User: The target is an Omp28 family outer membrane lipoprotein from Prevotella, with this sequence: MIKRFVYILIGVAMTLASCSEIDENDRLTTIDKVEVRKKVLIEDFTGQKCINCPKAVETIESMQKEYGKENIIAVGIHAGPLAYKGSSSKIGLFTETGQKYYEHWGIEAPPIGLINRQGGKLNITDWPKAVREAISQTAPINIEISNTYDEATKSVKIDIKTVGITDATTGKLQVWVIENNITAMQLMPDGTNNPNYVHNHVFRATVNGLWGDDFAINKDETKTNQYTLTLDEKWVADNVSIVAFVYNDNGVQQVECKPIK

The starting design is a 78-residue minibinder: GLSKREKLLRILEELKDYGIDYEDFKEDFEELSVEELAQLLEAYAIQIIQSAKEDNDDYEEIEADMREKLERKRRIVR

Predicted complex (target, then binder):
Amino acid sequence: MIKRFVYILIGVAMTLASCSEIDENDRLTTIDKVEVRKKVLIEDFTGQKCINCPKAVETIESMQKEYGKENIIAVGIHAGPLAYKGSSSKIGLFTETGQKYYEHWGIEAPPIGLINRQGGKLNITDWPKAVREAISQTAPINIEISNTYDEATKSVKIDIKTVGITDATTGKLQVWVIENNITAMQLMPDGTNNPNYVHNHVFRATVNGLWGDDFAINKDETKTNQYTLTLDEKWVADNVSIVAFVYNDNGVQQVECKPIK
Amino acid sequence: GLSKREKLLRILEELKDYGIDYEDFKEDFEELSVEELAQLLEAYAIQIIQSAKEDNDDYEEIEADMREKLERKRRIVR
């Protein structure tokens, strides 16, 4: 019998690593190792002028309901010709950084996205299968995010703690800013504009550069990376979250998301 | 004669026959280059085809119409 993933208890998993009693007529468990579920990053390339992009959000929400919101971390990257830059009176969610990701991955025809950066760009009809395969994995590392927000300076101290769980892991540590709960116009599948559409998981910025910092960790090793962020004055602090993930040539190895307050 | 921009905007206006209402994004059209408008038109042609495949059985006729609009676009921007 395998103990299963206890994602909420990862910070204390070692105190719960168990178990040695079960091995009688069934056996073996064995030394139960701490196992960490691999969470899933969905990079949803999208835009306010994209009539089919609300369907991608519905697909994401369905998977979050199925697998747990804490396990399916979505980031909506507004880029390309269907993204809107905004005006003095209308909010646009396009970012130049998002455009660089869009170009790098060769995105065409949103909605299209990446699932743990494995298997290349995928149409939304392929997302459920890719997520099912990704969520079935264990992760080689654990990530914890601790944020300290100072309202007076609009700054966040971000502490990223990683723990090596199985094998040595190398790659890049990426840290992003997202914002939820943004009311802005969105073209809908019926072709009409919804000026009161609520956008969630909107990519805002990177904290540590376009592709993140070099990262390496051995089994049982603990590392801490610290960052600071000053919020853009247009962002609503109550709705801002930090996304941190480690990736390499095999894709996203683990991802975490935490509100700043 | 119509400018390249005006010709592309006419094709985009025809997309209202497929139910896409751009009016609240009209400032955006004034800010986009000819190349950006062409990219937007192509993106919408693809979206209309995608919606048609999900919603009705005559998507081949819609796809043919979108291909014709994209050919007009190519002549404008070549």

What is the site like?

Model: It is mostly loops. The target offers nonpolar surface at I51, P81, L82, Y84 and L187, lysines at K49, K55 and K90, and hydrogen-bond partners such as N52. The binder meets it with helices 2 and 3 and the loop before helix 2. All structures and effects here are computed rather than measured, with each effect drawn from comparing predicted interfaces.

User: Each round makes replacements in the working design, the best binder so far. Does the I20→S plus D28→Q variant retain less affinity than the start?

Model: Yes, it is predicted to retain far less. In the binder's loop, I20 rests against target I51, whereas serine finds no steady partner. In helix 2, Q28 still lies against target Y84, but the salt bridge to K49 becomes a hydrogen bond. Binder D21 also loses its backbone bond to target G191. Either replacement could be responsible.

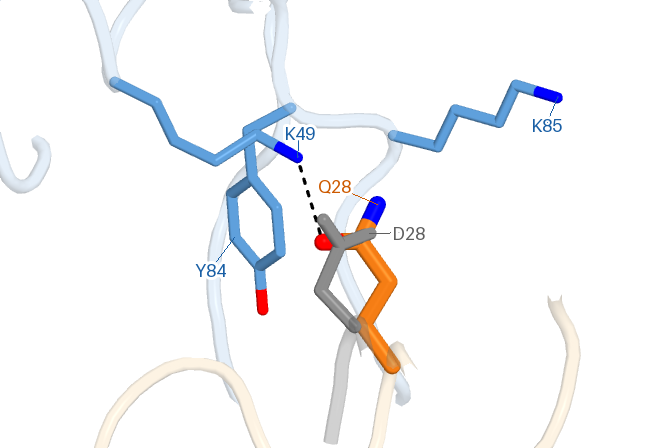
D28→Q beside target K49, Y84 and K85, with the old side chain gray, the new one orange and target residues blue. Only one of the repeated predictions is pictured each time, with dashes for its possible hydrogen bonds; a bond that most other predictions lack is treated as absent in the text.

User: Is I20→A with E54→D expected to enhance or reduce affinity?

Model: It is expected to reduce it. Alanine gives up target I51 and only grazes G191. In helix 3, D54 loses the salt bridge to target K55, perhaps because aspartate is one carbon shorter. Binder Q50 and S51 both lose hydrogen bonds to target N52.

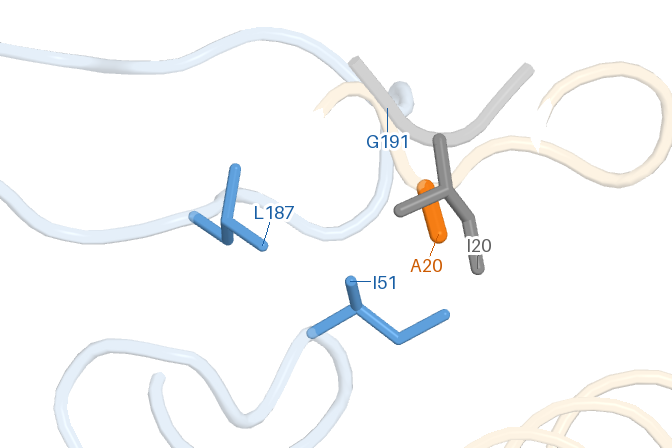
I20→A beside target I51, L187 and G191.

User: Which direction does binding move with D24→G and D28→E?

Model: Predicted binding stays about flat. In helix 2, G24 drops the hydrogen bond to target N193 but keeps its backbone bond to K90, while binder D21 picks up N193. E28 preserves the charge and the contacts with target K49 and Y84. The start remains the working design.

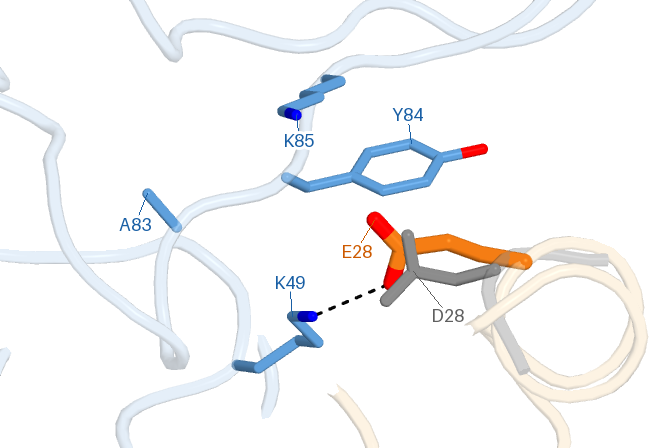
D28→E beside target K49, A83, Y84 and K85.

User: Does the I20→V plus Q47→K variant retain less affinity?

Model: Yes, far less is predicted, and it cannot be placed reliably on the target. Q47, in helix 3, nestles against target C50, I51 and L82 and hydrogen-bonds to the backbone of I51 and P110. A charged lysine may suit that snug spot poorly, though the smaller side chain at binder position 20 could also contribute.

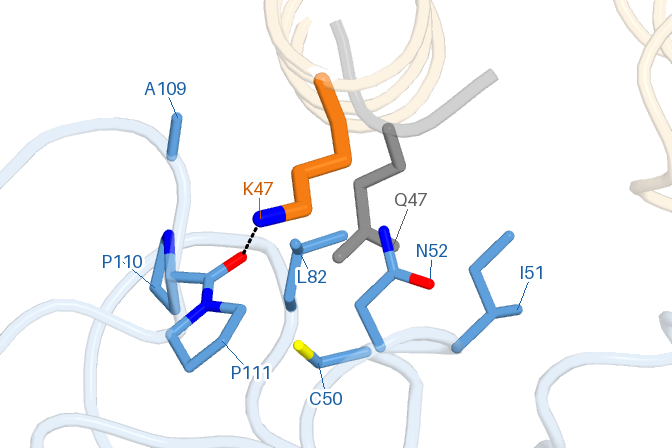
Q47→K among target C50, I51, N52, L82 and P110.

User: Is Y44→D expected to enhance or reduce affinity?

Model: It is expected to enhance it, and this variant becomes the working design. The helix 3 tyrosine leans on target K49 and L82 and bonds to the K49 backbone, while aspartate merely brushes L82. Binder I46 and Q47 lose some contacts too. However, binder Y22 now settles against target K49 and L187, and binder A43 against P81. Removing the bulky ring plausibly lets the binder seat differently.

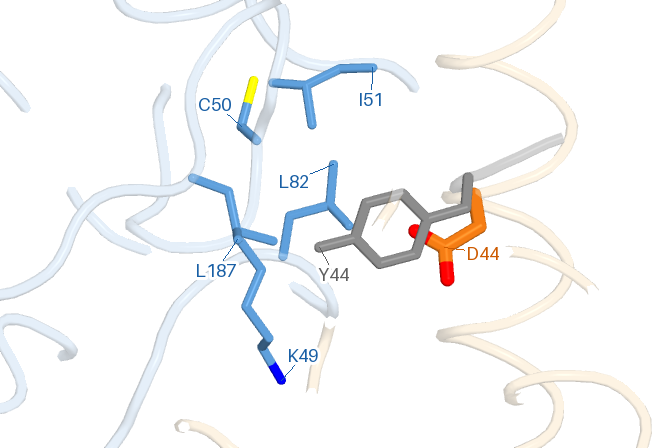
Y44→D beside target K49, C50, I51, L82 and L187.

User: Which way does binding move with Y22→I and D28→L?

Model: Sharply downward in the prediction, with no dependable bound arrangement. The pair removes the loop tyrosine that touches target K49 and L187, along with the carboxylate that pairs with K49. Leucine cannot form that salt bridge, a likely cost, but neither replacement is isolated.

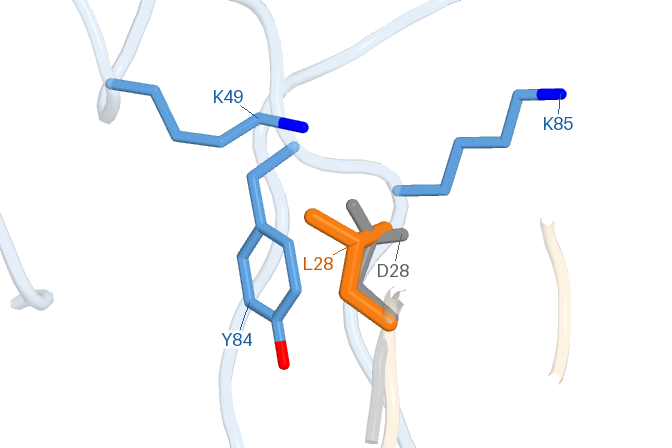
D28→L, overlaid on the earlier design's pose, near target K49, Y84 and K85.

User: Does the E63→K variant retain less affinity than the working design?

Model: Yes, it is predicted to retain far less, and its placement becomes uncertain. E63 sits in helix 4 without any steady target contact, so the contacts do not explain this. Reversing a charge might disturb the binder itself or disfavor approach to a lysine-rich site.

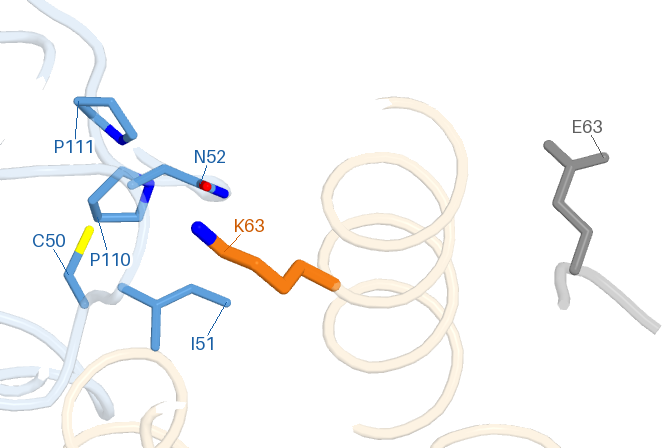
E63→K, overlaid on the earlier design's pose, with target C50, I51, N52, P110 and P111.

User: Is Y22→L expected to be enhancing or reducing?

Model: It is expected to be neither, so Y22 stays. Leucine keeps the loop's contact with target K49 but not L187. Binder L40 shifts from target P81 to K49, and binder Q47 loses its backbone bond to N52. An aromatic ring appears dispensable at position 22.

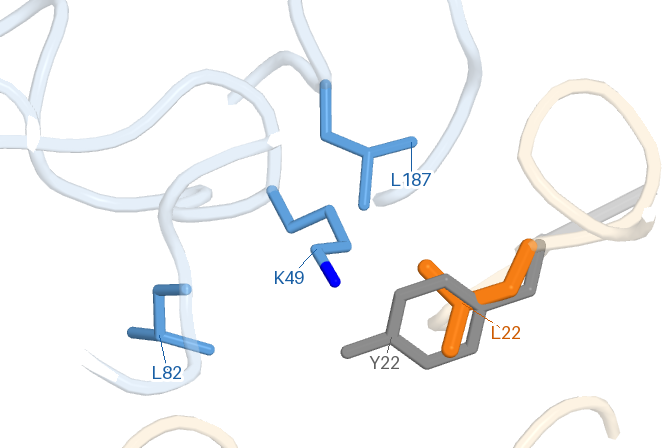
Y22→L beside target K49, L82 and L187.

User: Which direction does binding move with D28→E and S51→H?

Model: Predicted binding moves upward, and both replacements enter the working design. E28 keeps target K49 and Y84 and adds a hydrogen bond to the K85 backbone. In helix 3, S51 only skims the target, whereas histidine fits against I51 and P189 and bonds to the P189 backbone. Binder D24 also gains a salt bridge to target K90. Both longer side chains seem to span gaps, though their shares cannot be separated.

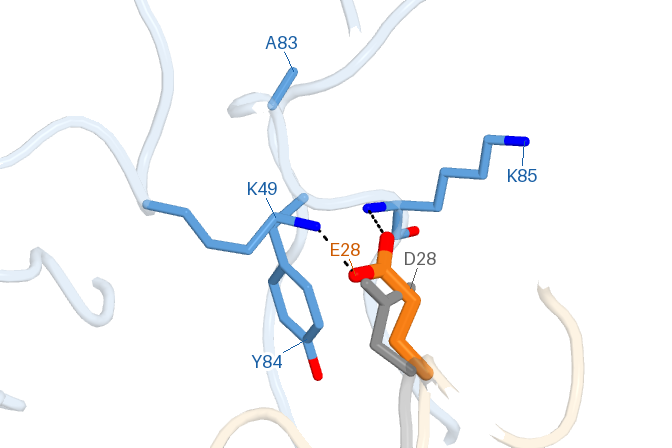
D28→E with target K49, A83, Y84 and K85.

User: Does the L41→A plus D55→E variant retain less affinity?

Model: No, it is predicted to retain about the same, and neither replacement is kept. These helix 3 positions have no steady hold on the target before or after. The salt bridge from binder D24 to target K90 disappears at no evident cost.

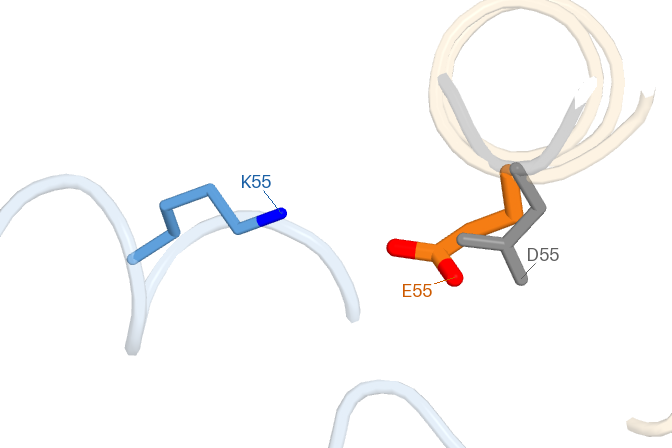
D55→E near target K55.

User: Is D24→G with L70→M expected to enhance or reduce affinity?

Model: Neither is expected, so the working design stands. Glycine gives up the salt bridge to target K90, but its backbone bonds to both K90 and N193. Binder D21 trades target G191 for N193, and binder H51 gains a bond to N52. Position 70, in helix 4, makes no steady contact either way.

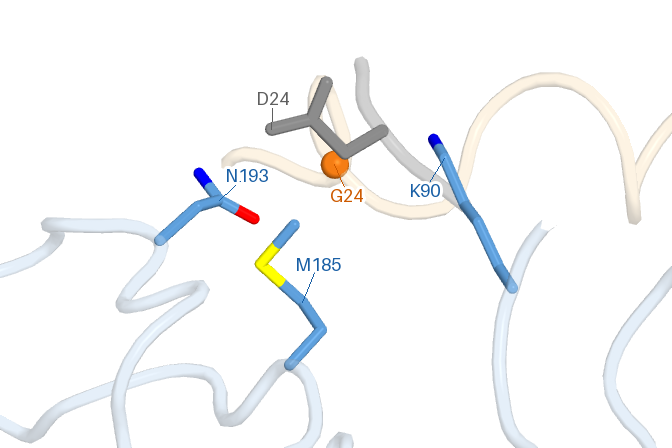
D24→G beside target K90, M185 and N193.

User: Where does binding move when D24→G comes with S3→T?

Model: Essentially nowhere in the prediction, and neither is carried forward. Loop position 3 has no steady target partner as serine or threonine. G24 again holds target K90 and N193 through its backbone, suggesting that the aspartate side chain is optional.

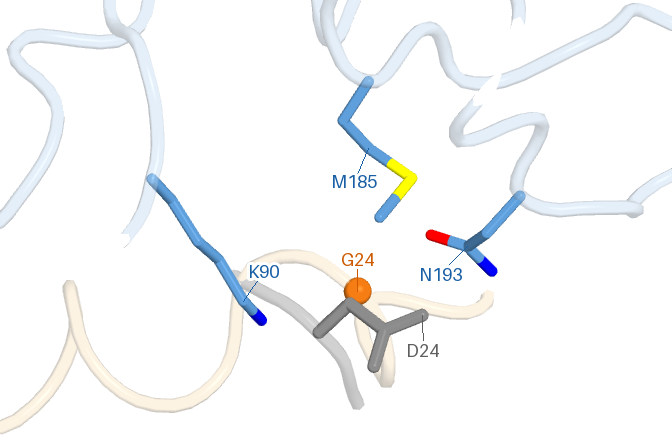
D24→G with target K90, M185 and N193.

User: Does the D21→Q plus E27→Q variant retain less affinity?

Model: Yes, its computed affinity is lower. Q21 keeps the loop's backbone bond to target G191 and adds contact with T192, while position 27 in helix 2 has no steady contact either way. Elsewhere, binder Y22, E28 and Q50 lose their links to target K49, K85 and N52, respectively. Both replacements remove negative charge, which may matter near the target's lysines.

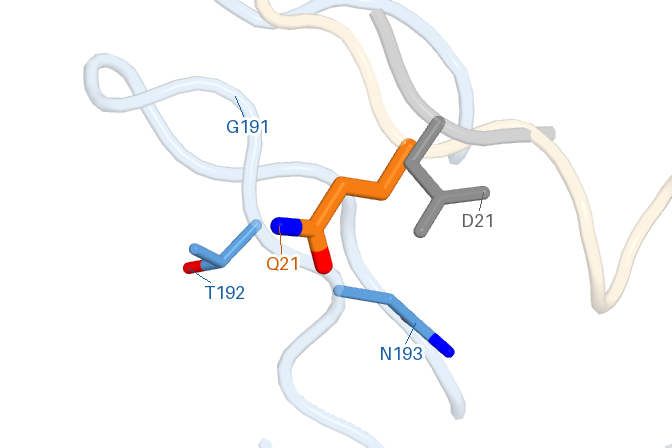
D21→Q beside target G191, T192 and N193.

User: Is I20→L with D44→L expected to be enhancing or reducing?

Model: It is expected to be neither, and the working design is unchanged. L20 touches target I51 more lightly than isoleucine does, while L44 sits more fully against L82 than aspartate. Binder Q47 regains target C50, but binder Y22 leaves K49 and L187. Gains and losses may cancel.

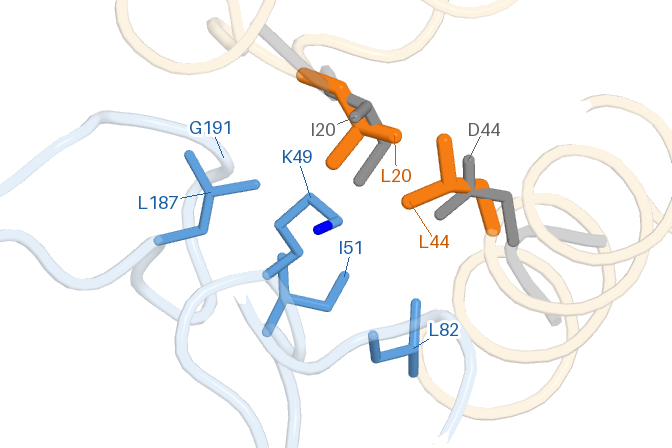
I20→L and D44→L with target K49, I51, L82, L187 and G191.

User: Which direction does binding move with Q50→I?

Model: Modelled binding moves steeply downward. Q50, in helix 3, hydrogen-bonds to target N52, whereas isoleucine has no polar side-chain group and only grazes target N123. Binder D24 also loses its bonds to target K90, and binder Y22 its contact with K49. The amide probably helps hold the wider interface in register.

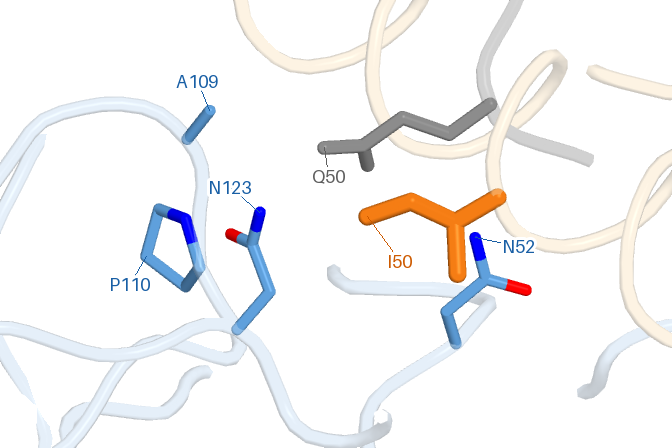
Q50→I beside target N52, A109, P110 and N123.

User: Does the F29→I plus D44→L variant retain less affinity?

Model: No, about the same is predicted, and neither replacement is adopted. Position 29, in helix 2, has no steady target contact. L44 again meets target L82, and binder Q47 gains contacts with C50 and N52 as binder Y22 loses K49 and L187. Since leucine is tolerated in both pairings, Y44→D probably helps more by removing tyrosine than by adding charge.

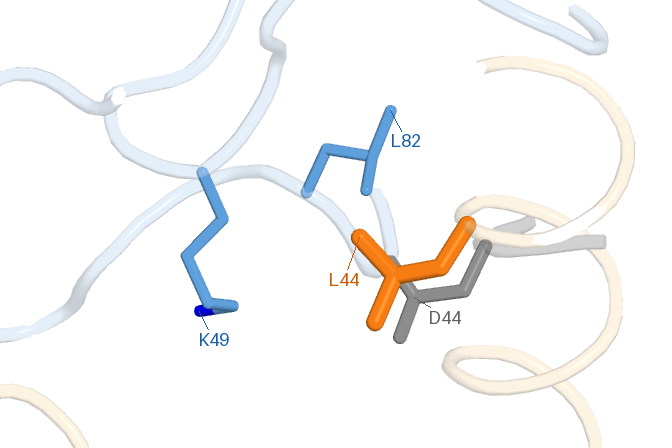
D44→L beside target K49 and L82.

User: On the current working design, is E63→K expected to enhance or reduce affinity?

Model: It is expected to reduce it greatly, again leaving no trustworthy placement. E63 still has no steady target contact, so an indirect effect on charge balance or folding remains only a guess.

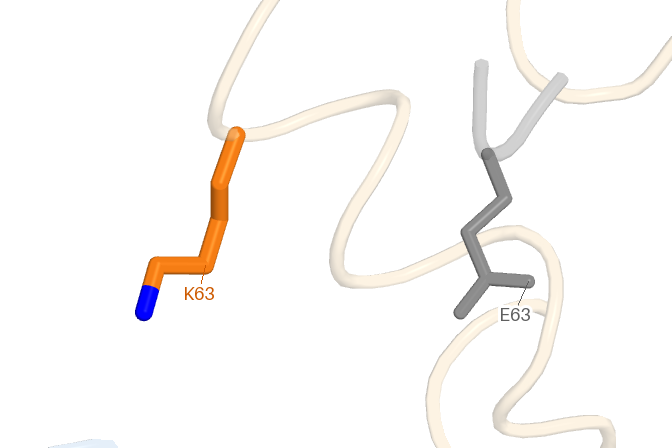
E63→K, overlaid on the earlier design's pose, with no target residue close enough to draw.

User: Which design comes out best overall?

Model: The one carrying D28→E, Y44→D and S51→H, which has a confidently modelled interface and is predicted to bind far better than the start: GLSKREKLLRILEELKDYGIDYEDFKEEFEELSVEELAQLLEADAIQIIQHAKEDNDDYEEIEADMREKLERKRRIVR

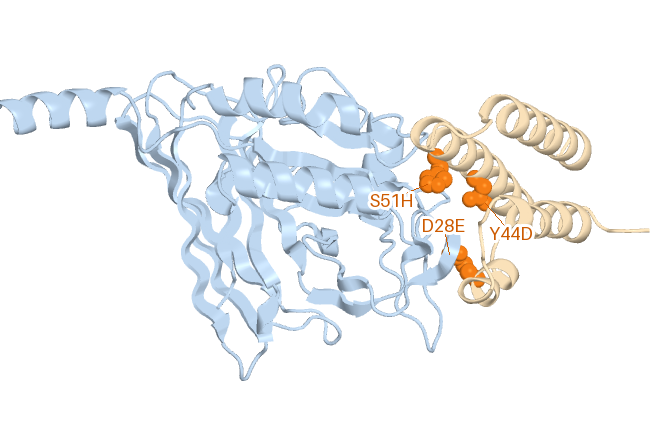
The whole final complex, with the target pale blue, the binder pale orange and side chains that differ from the start as orange spheres.

User: What does this target want from a binder?

Model: The predictions favor nonpolar packing framed by hydrogen bonds and acidic side chains. For packing, binder I20 covers target I51, and binder F25, never varied here, lies across Y84, M185 and L187. Binder L40 and A43 meet target P81.

In helix 3, they favor glutamine at 50 for target N52. They also favor glutamine at 47 for the target backbone around I51 and histidine at 51 for P189, though that evidence comes from paired replacements. Acidic binder residues E28, E36 and E54 pair with target K49, K85 and K55, respectively. There is some freedom: position 44 accepts aspartate or leucine, 22 accepts leucine, and 24 accepts glycine.

The predictions disfavor tyrosine at 44, isoleucine at 50 and lysine at 63, even though 63 makes no steady contact. Paired replacements also caution against shrinking I20 or E54, placing lysine at 47, or removing negative charge at 21, 27 or 28.